Shaping an antibody around a partly polar helix

A helix that mixes polar and aliphatic side chains poses a chemical problem: a binder must cover the greasy patches while replacing the hydrogen bonds that polar groups make with water. Such a helix, with neighbouring loops, formed the site on a polymerase beta nucleotidyltransferase domain-containing protein from Bacteroidota.

Target sequence: MVNKYVGFRQNDLSIIVSVLQEHKEVTEAWIFGSRAKGNFRVGSDVDIALKGEYLNAEIVSKISYLLNEETSLPYKFDILNYHSISNEDLKQHIDRVGICFYPEKVQK

Starting antibody Fv: VH: EVQLVESGGGLVQPGGSLRLSCAASGFNLDHTQMNWVRQAPGKGLEWVSWINSDGDNTYYADSVKGRFTISRDNAKNSLSLQMNSLRDEDTAVYYCARLFGYGNKEDLNVWGQGTTVTVSS VL: DIQMTQSPSSVSASVGDRVTITCRASQGIYTLLAWYQQKPGKAPKFLIYADDERSSGVPSRFSGSGSGTDFTLTISSLQPEDFATYYCLQTASFMKTFGGGTKVEIK

The predicted pose of the binder on its target:
């Protein structure tokens, strides 16, 4: 289960998804960094890359604020716009090891 | 006491209009995503509409799209559903509800008791 | 739209029986599914999430399981007060979808 692999409590993903649903400009969300690799420590940030053709800095800031300040989630979130990444190594990291959790992918 | 109370239901002829209201008490609608859900007599639950916390993002079931408009007034702690061009199949009990979402957990999954809309010739 | 197929549509069972209700999503929804209980003449009541997080005051005989596309609500020992209709709801998309419902009747 994605929750246990990335070190979340029960229903943490559902809360995160609800925040993303506030903004139709977000079409995909990917967990990356240490939590996606499974080598995170207690207190590690939650790194999330957002995708969306009309995504902008204001929307990213609103999502970051909601996740960090308005939920009861016990994590610190670092939210970035995938389309604004100029570092190709970071894009390759996200593409290779990132976990897409929004929208729900077909699973068996 | 956390409560949602619907009003505005009644008997209306096909093609008519009604406006449903939902008043929240015991919690603030600020930072909440809200829904309308309906249930036709003897039938299951049908989701009708959803609105984000600011009121600028809305979605509708295909069966009501173009005819129903969800809105909210956070200053008055209220939610509304404007229903136009009503049809016989819109006959149902209408609930306002806070479903799965973010925010304070004790405010999640709150349903009103419903208001009845009857569309009949 | 995500289609939710709920089965069975009804079940008759005796007090003490184990009752199992299933929902299948037309596409993967992770654990973004909730179960609701509705008694006649009442509004629905949130019961449990797919990953077994219960609403306050819900008896431990109710359990939820599943992820992806296949989800199960289990009542381990049916009680007289469990006579109701049960619905699943997916919340993975803006277009929320209820299952068709399962009426549980006590013999």
């Amino acid at each position: 289960m994605v929750n246990k692999y990335v070190g979340f409590r029960q229903n943490d993903l559902s809360i995160i998804v609800s925040v993303l649903q506030e903004h139709k400009e977000v079409t995909e969300a990917w967990i990356f960094g240490s939590r996606a690799k499974g080598n995170f420590r207690v207190g590690s940030d939650v790194d999330i890359a957002l995708k969306g053709e009309y995504l902008n800095a204001e929307i990213v800031s609103k999502i970051s604020y909601l996740l960090n300040e308005e939920t009861s989630l016990p994590y610190k979130f670092d939210i970035l716009n995938y389309h604004s990444i100029s570092n190709e190594d970071l894009k390759q990291h996200i593409d290779r090891v990132g976990i897409c959790f929004y929208p729900e992918k077909v699973q068996k | 006491e956390v409560q949602l109370v619907e009003s505005g239901g009644g008997l209306v002829q096909p093609g008519g209009s009604l406006r449903l209201s939902c008043a929240a008490s015991g919690f603030n609608l600020d930072h909440t995503q809200m829904n309308w859900v309906r249930q036709a007599p003897g039938k299951g639950l049908e989701w009708v509409s959803w609105i984000n916390s600011d009121g600028d993002n809305t979605y509708y079931a295909d069966s009501v799209k173009g005819r129903f408009t969800i809105s909210r007034d956070n200053a008055k702690n209220s939610l509304s559903l404007q229903m136009n061009s009503l049809r016989d199949e819109d006959t149902a009990v209408y609930y306002c509800a806070r479903l799965f979402g973010y925010g304070n957990k004790e405010d999640l999954n709150v349903w009103g008791q419903g208001t009845t809309v009857t569309v009949s010739s | 739209d995500i289609q939710m197929t709920q089965s069975p549509s009804s079940v008759s069972a005796s007090v003490g029986d184990r009752v199992t209700i299933t929902c299948r999503a037309s596409q993967g929804i992770y654990t973004l599914l909730a179960w609701y209980q509705q008694k006649p003449g009442k509004a629905p009541k949130f019961l449990i999430y797919a990953d077994d997080e219960r609403s306050s005051g819900v008896p431990s005989r109710f359990s939820g399981s599943g992820s992806g596309t296949d989800f199960t609500l289990t009542i381990s020992s049916l009680q007289p007060e469990d006579f109701a209709t049960y619905y699943c709801l997916q919340t993975a998309s803006f277009m929320k979808t209820f299952g068709g419902g399962t009426k549980v009747e006590i013999k």

All structures and binding changes here were computed, and none was checked by experiment. Binder residues carry HC (heavy chain) or LC (light chain) and are numbered sequentially along each chain; unprefixed residues are the target's.

At the start, HC Q33, HC N52, HC S53 and HC Y102 gathered around target E22, while the light chain reached Q10, N11 and F101. Each variant was built on, and compared with, the best design so far, the incumbent.

1. With HC Q33N + LC E53Q, predicted affinity fell. HC Q33 had hydrogen-bonded to E22 and the S18 backbone, and LC E53 to N11. The variant could not be placed reliably. Asparagine may be too short to bridge S18 and E22, though either mutation could be responsible.

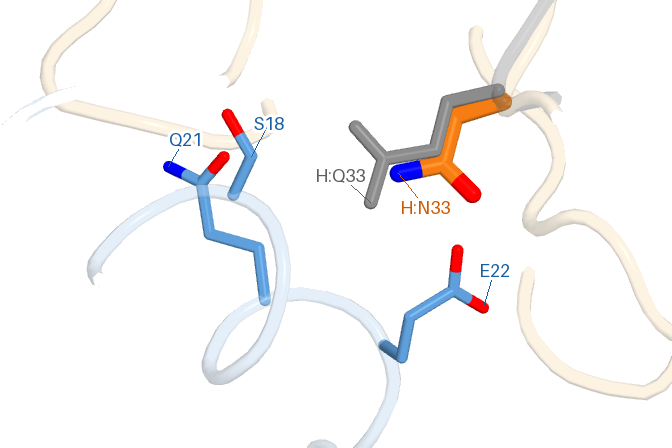
HC Q33N on the earlier pose, with the old side chain gray, the new one orange, and target S18, Q21 and E22 blue. Throughout, dashed lines are the polar contacts of just the one model drawn; the text follows the consensus of the predictions, so the two can differ.

2. HC Q33H + HC F100N + LC D52N was a far poorer predicted binder. Its pose was uncertain. LC D52 had made no steady contact, so likelier causes were disturbing HC Q33's hydrogen bonds or removing the HC F100 ring from S14.

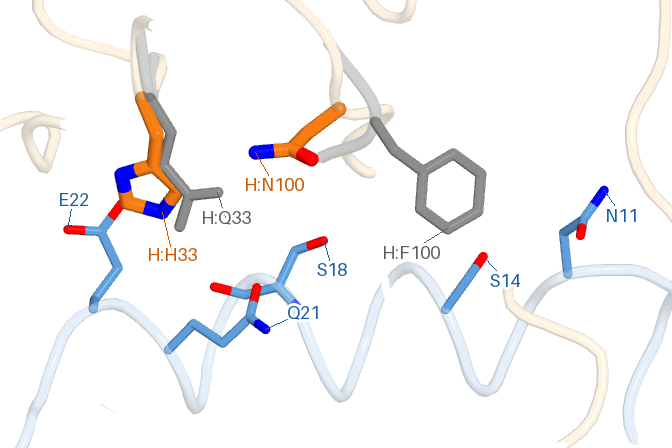
HC Q33H + HC F100N on the earlier pose, near target S14, S18 and E22.

3. Predicted affinity rose with HC D54R + HC Y102F, which became the incumbent. In CDR-H2, an aspartate without steady contacts gave way to an arginine that formed a salt bridge with E22 and hydrogen-bonded to its backbone and to H23. In CDR-H3, HC F102 gave up tyrosine's hydrogen bond to E22 but still lay against V19, E22 and L66; both it and HC Q33 now pressed on S18. Charge complementarity plausibly helped, although neither mutation was tested alone.

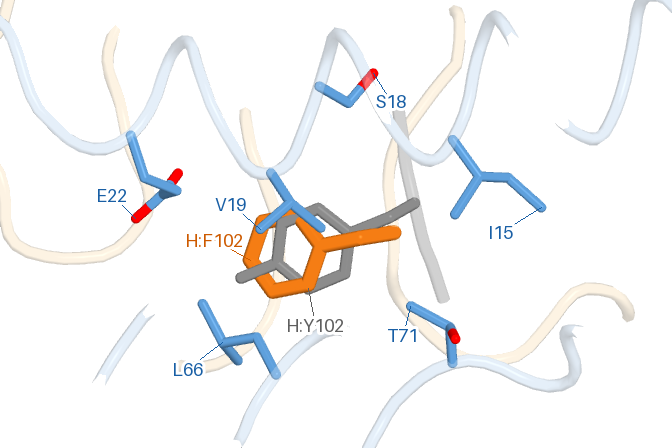
HC Y102F among target S18, V19, E22 and L66.

4. LC L32Y + LC A92K was expected to hurt badly. LC L32 had rested on L13 and S14, while LC A92 only grazed Q21 and E104. No dependable pose emerged; both replacements are larger and may have crowded the interface.

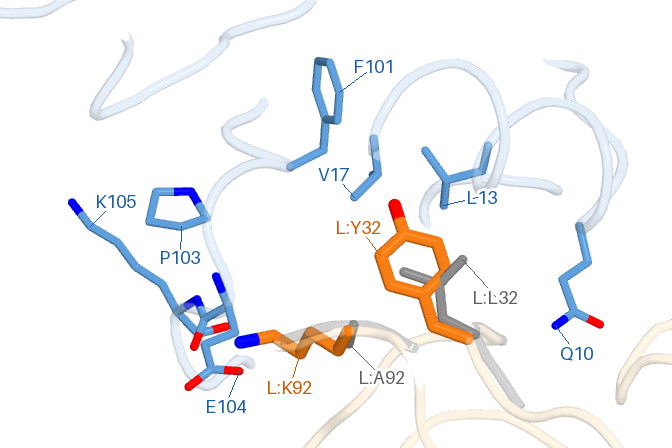
LC L32Y + LC A92K on the earlier pose, near target L13, V17 and E104.

5. Computed binding went down sharply with HC G101L + LC Y30L + LC E53T. LC Y30 had covered V2 and F101, HC G101 had skimmed I15 and S18, and LC E53 had brushed Q10 and N11. The new contacts were uncertain, but losing an aromatic face or adding bulk beside the helix could have been costly.

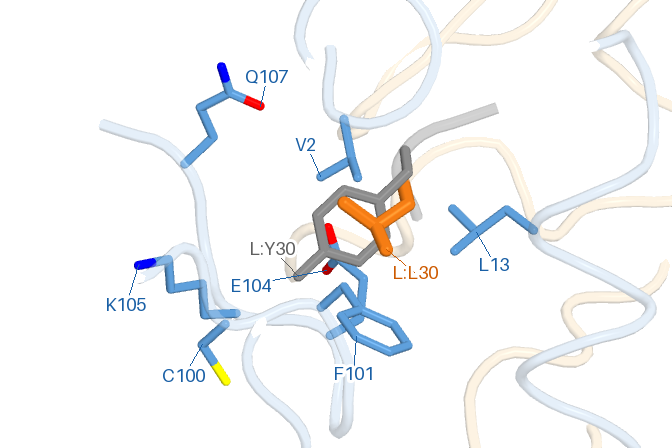
LC Y30L beside target V2, L13 and F101.

6. The modelled interface deteriorated greatly with HC Q33R + HC N57R + HC F102Y, leaving no trustworthy pose. HC N57 had bonded to the Q21 backbone and leaned on K24. Tyrosine had already fitted at HC 102 in the starting design, so suspicion fell on the long arginines replacing compact hydrogen-bonding amides.

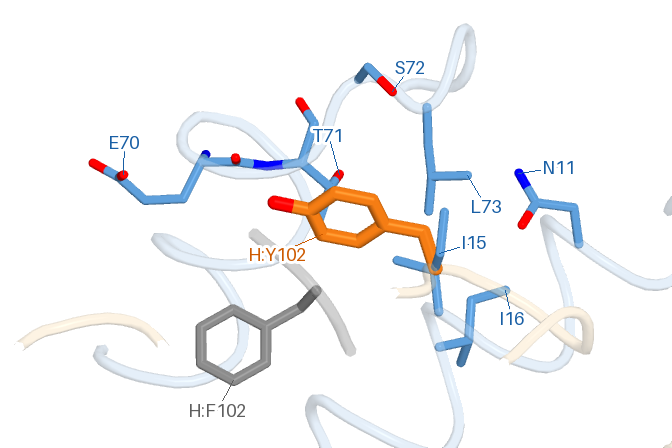
HC F102Y on the earlier pose, with target I15, E70 and T71.

7. HC N52D + LC L33V made predicted affinity fall steeply. HC N52 had hydrogen-bonded to the E22 backbone, whereas LC L33 had no lasting contact. The variant's position was unresolved, but aspartate lacks asparagine's donor group and would probably repel E22.

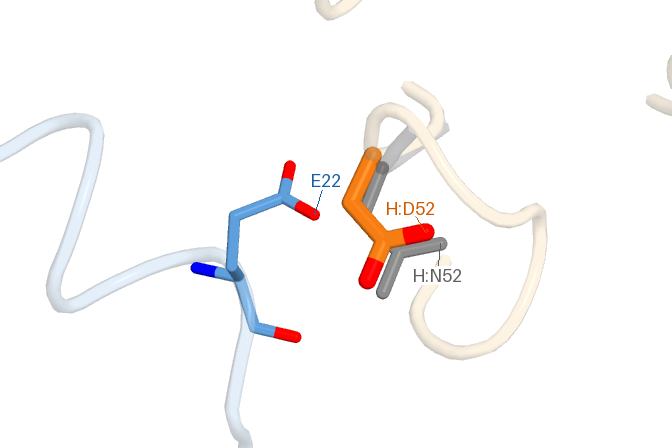
HC N52D on the earlier pose, next to target E22.

8. HC Q33N + HC D56Q + LC Q27I gave a much poorer predicted binder. It found no convincing placement. HC D56 had only skirted E22 and K24, and LC Q27 had no steady partner, which again suggested that shortening HC Q33 weakened its bridge between S18 and E22.

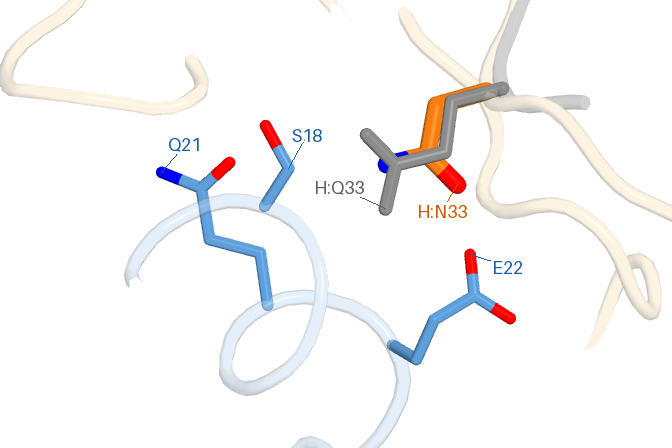
HC Q33N on the earlier pose, facing target S18, Q21 and E22.

9. With HC F102R + LC A92R, computed binding went far down. The HC F102 ring had covered S18, V19, E22 and L66, and LC A92 had sat lightly by Q21. No pose was secure. Arginine may suit the V19 and L66 patch poorly, or be too large at LC 92.

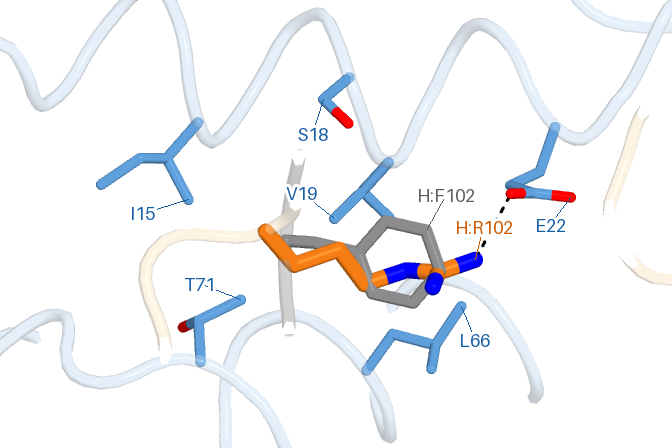
HC F102R amid target V19, E22 and L66.

10. HC W50F + HC K105Q + LC D51E was a better predicted binder and took over as incumbent. The smaller HC F50 only grazed Q21, where tryptophan had packed. HC Q105 lost lysine's faint contact with S72, and LC E51 brushed V2 where aspartate had rested on Q10. These lighter contacts did not explain the gain.

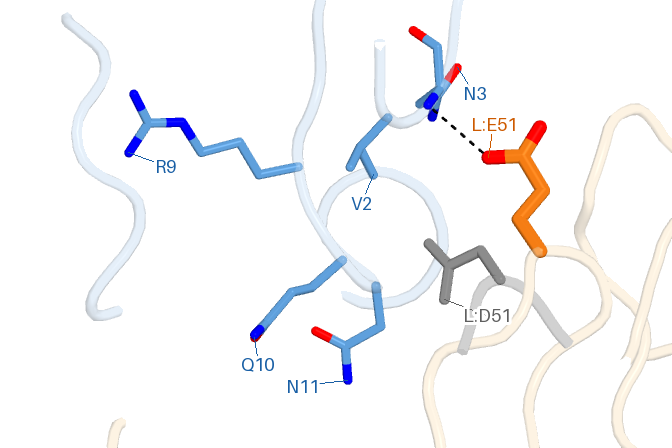
LC D51E near target V2, Q10 and N11.

11. Predicted affinity fell heavily with HC Q33S + HC G101L + LC E53T. The model could not settle on a pose. Serine probably could not span S18 and E22 as glutamine had, leucine may have crowded I15 and S18, and threonine may have lost LC E53's packing against Q10.

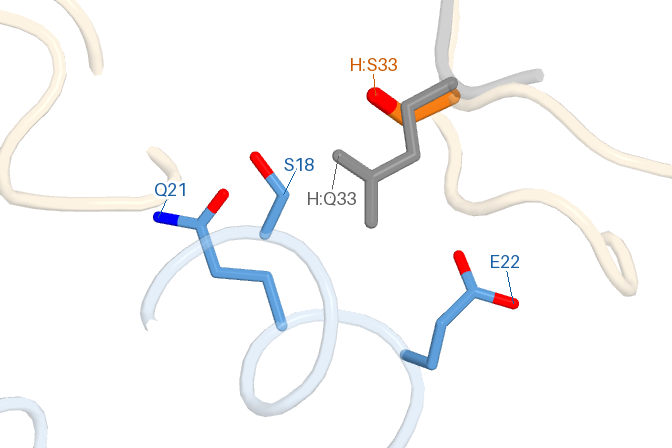
HC Q33S on the earlier pose, with target S18, Q21 and E22.

12. HC F50T + HC R54Y + LC Y30V was expected to hurt severely. It removed the charge behind HC R54's salt bridge to E22, along with the tyrosine that had covered L13 and F101 and bonded to the C100 backbone. HC F50's contact with Q21 had been marginal. No reliable pose separated these effects.

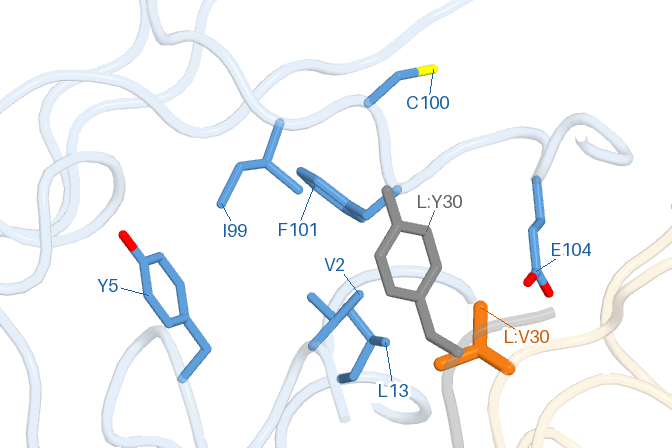
LC Y30V beside target L13, C100 and F101.

13. The modelled interface improved with HC F100R + LC E53D + LC K96R, and all three were carried forward. Where phenylalanine had merely brushed S18, HC R100 hydrogen-bonded to N11 and lay along N11 and I15. LC D53 traded packing on Q10 for a hydrogen bond to N11, and LC R96 turned a faint contact with Q21 into a hydrogen bond. Elsewhere, the HC F102 backbone bonded to S18 and HC E106 met I15 and T71, while LC Y49 left N11. Better pairing of the target's amides probably contributed, with no single mutation isolated.

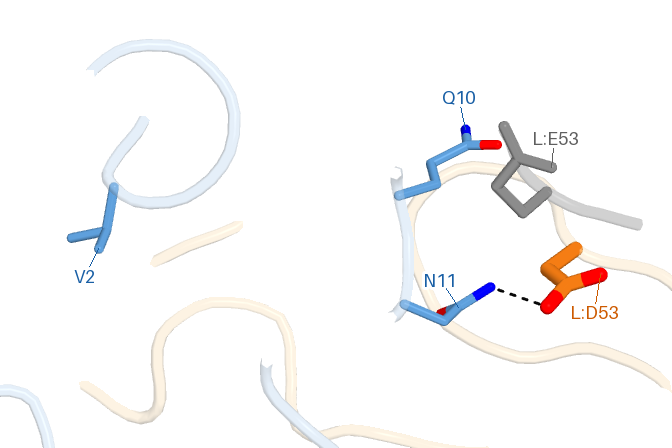
LC E53D with target V2, Q10 and N11.

14. LC E51D + LC R96S sent computed binding down steeply. In the incumbent, LC E51 had lain against Q10 and bonded to it through its own backbone, while LC R96 had bonded to Q21. The new pose was doubtful, but shorter side chains may have failed to reach those partners.

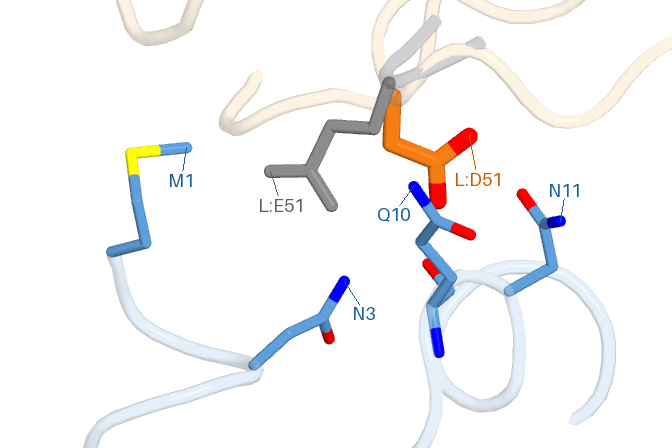
LC E51D on the earlier pose, near target N3, Q10 and N11.

15. HC D56R + HC F102H produced a far poorer predicted binder, with no credible placement. HC D56 had sat at the fringe of E22 and K24, and HC F102 against S18, V19 and E22. Histidine's smaller, more polar ring may have covered that surface badly, though the arginine could also have hurt.

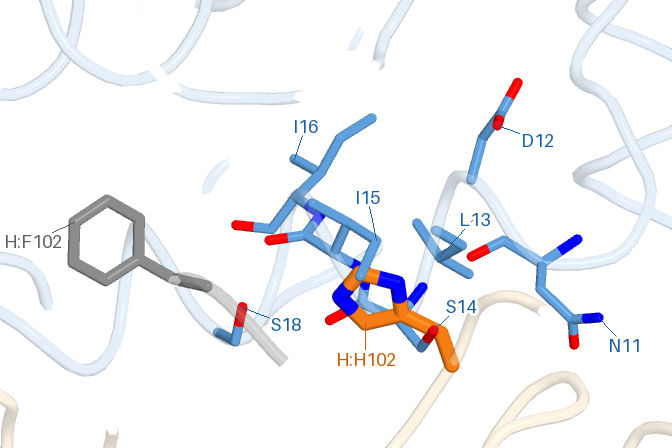
HC F102H on the earlier pose, with target S14, I15 and S18.

16. With HC S53K + LC Y30V + LC S93G, the modelled interface deteriorated sharply. HC S53 had held E22 through both backbone and side chain, LC Y30 had covered V2, L13 and F101, and LC S93 had grazed Q21 and E104. The pose was unclear; lysine may not have fitted serine's space, and valine probably covered less than tyrosine.

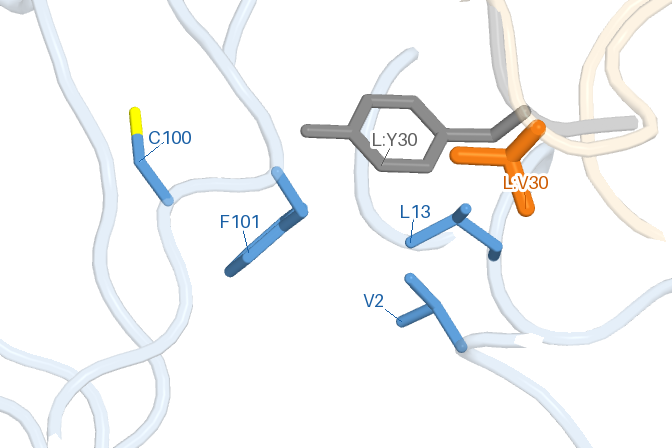
LC Y30V on the earlier pose, by target V2, L13, C100 and F101.

The best design overall was variant 13: VH: EVQLVESGGGLVQPGGSLRLSCAASGFNLDHTQMNWVRQAPGKGLEWVSFINSRGDNTYYADSVKGRFTISRDNAKNSLSLQMNSLRDEDTAVYYCARLRGFGNQEDLNVWGQGTTVTVSS VL: DIQMTQSPSSVSASVGDRVTITCRASQGIYTLLAWYQQKPGKAPKFLIYAEDDRSSGVPSRFSGSGSGTDFTLTISSLQPEDFATYYCLQTASFMRTFGGGTKVEIK

It carried HC W50F + HC D54R + HC F100R + HC Y102F + HC K105Q + LC D51E + LC E53D + LC K96R. It was a far better predicted binder than the start, with a confidently modelled interface.

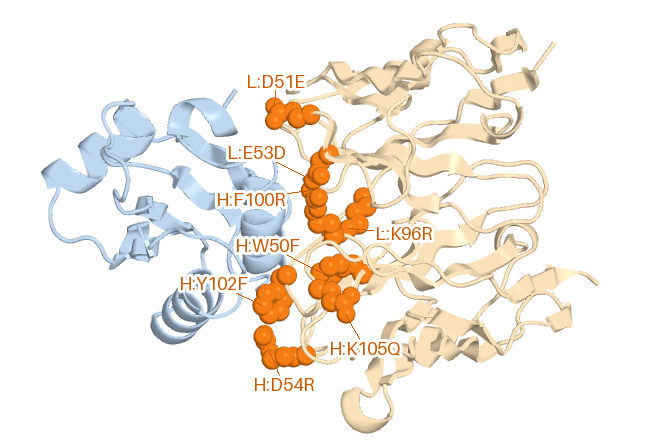
The final complex, with the target pale blue, the binder pale orange and side chains that differ from the start as orange spheres.

The predictions favored surrounding target E22 with hydrogen-bond donors and a positive charge: HC Q33, HC N52, HC S53 and HC R54. They favored aromatic rings on the nonpolar patches, HC F102 over V19 and LC Y30 over V2, L13 and F101, with LC L32 alongside. The target's amides were best served by polar partners: HC R100 and LC D53 for N11, LC E51 for Q10, and LC R96 for Q21.

The predictions disfavored variants that replaced HC Q33, put an acid at HC 52, made LC 30 aliphatic, placed arginine or histidine at HC 102, or added bulk at HC G101 or LC A92. Because mutations always came in combination, each of these preferences is an inference about its position.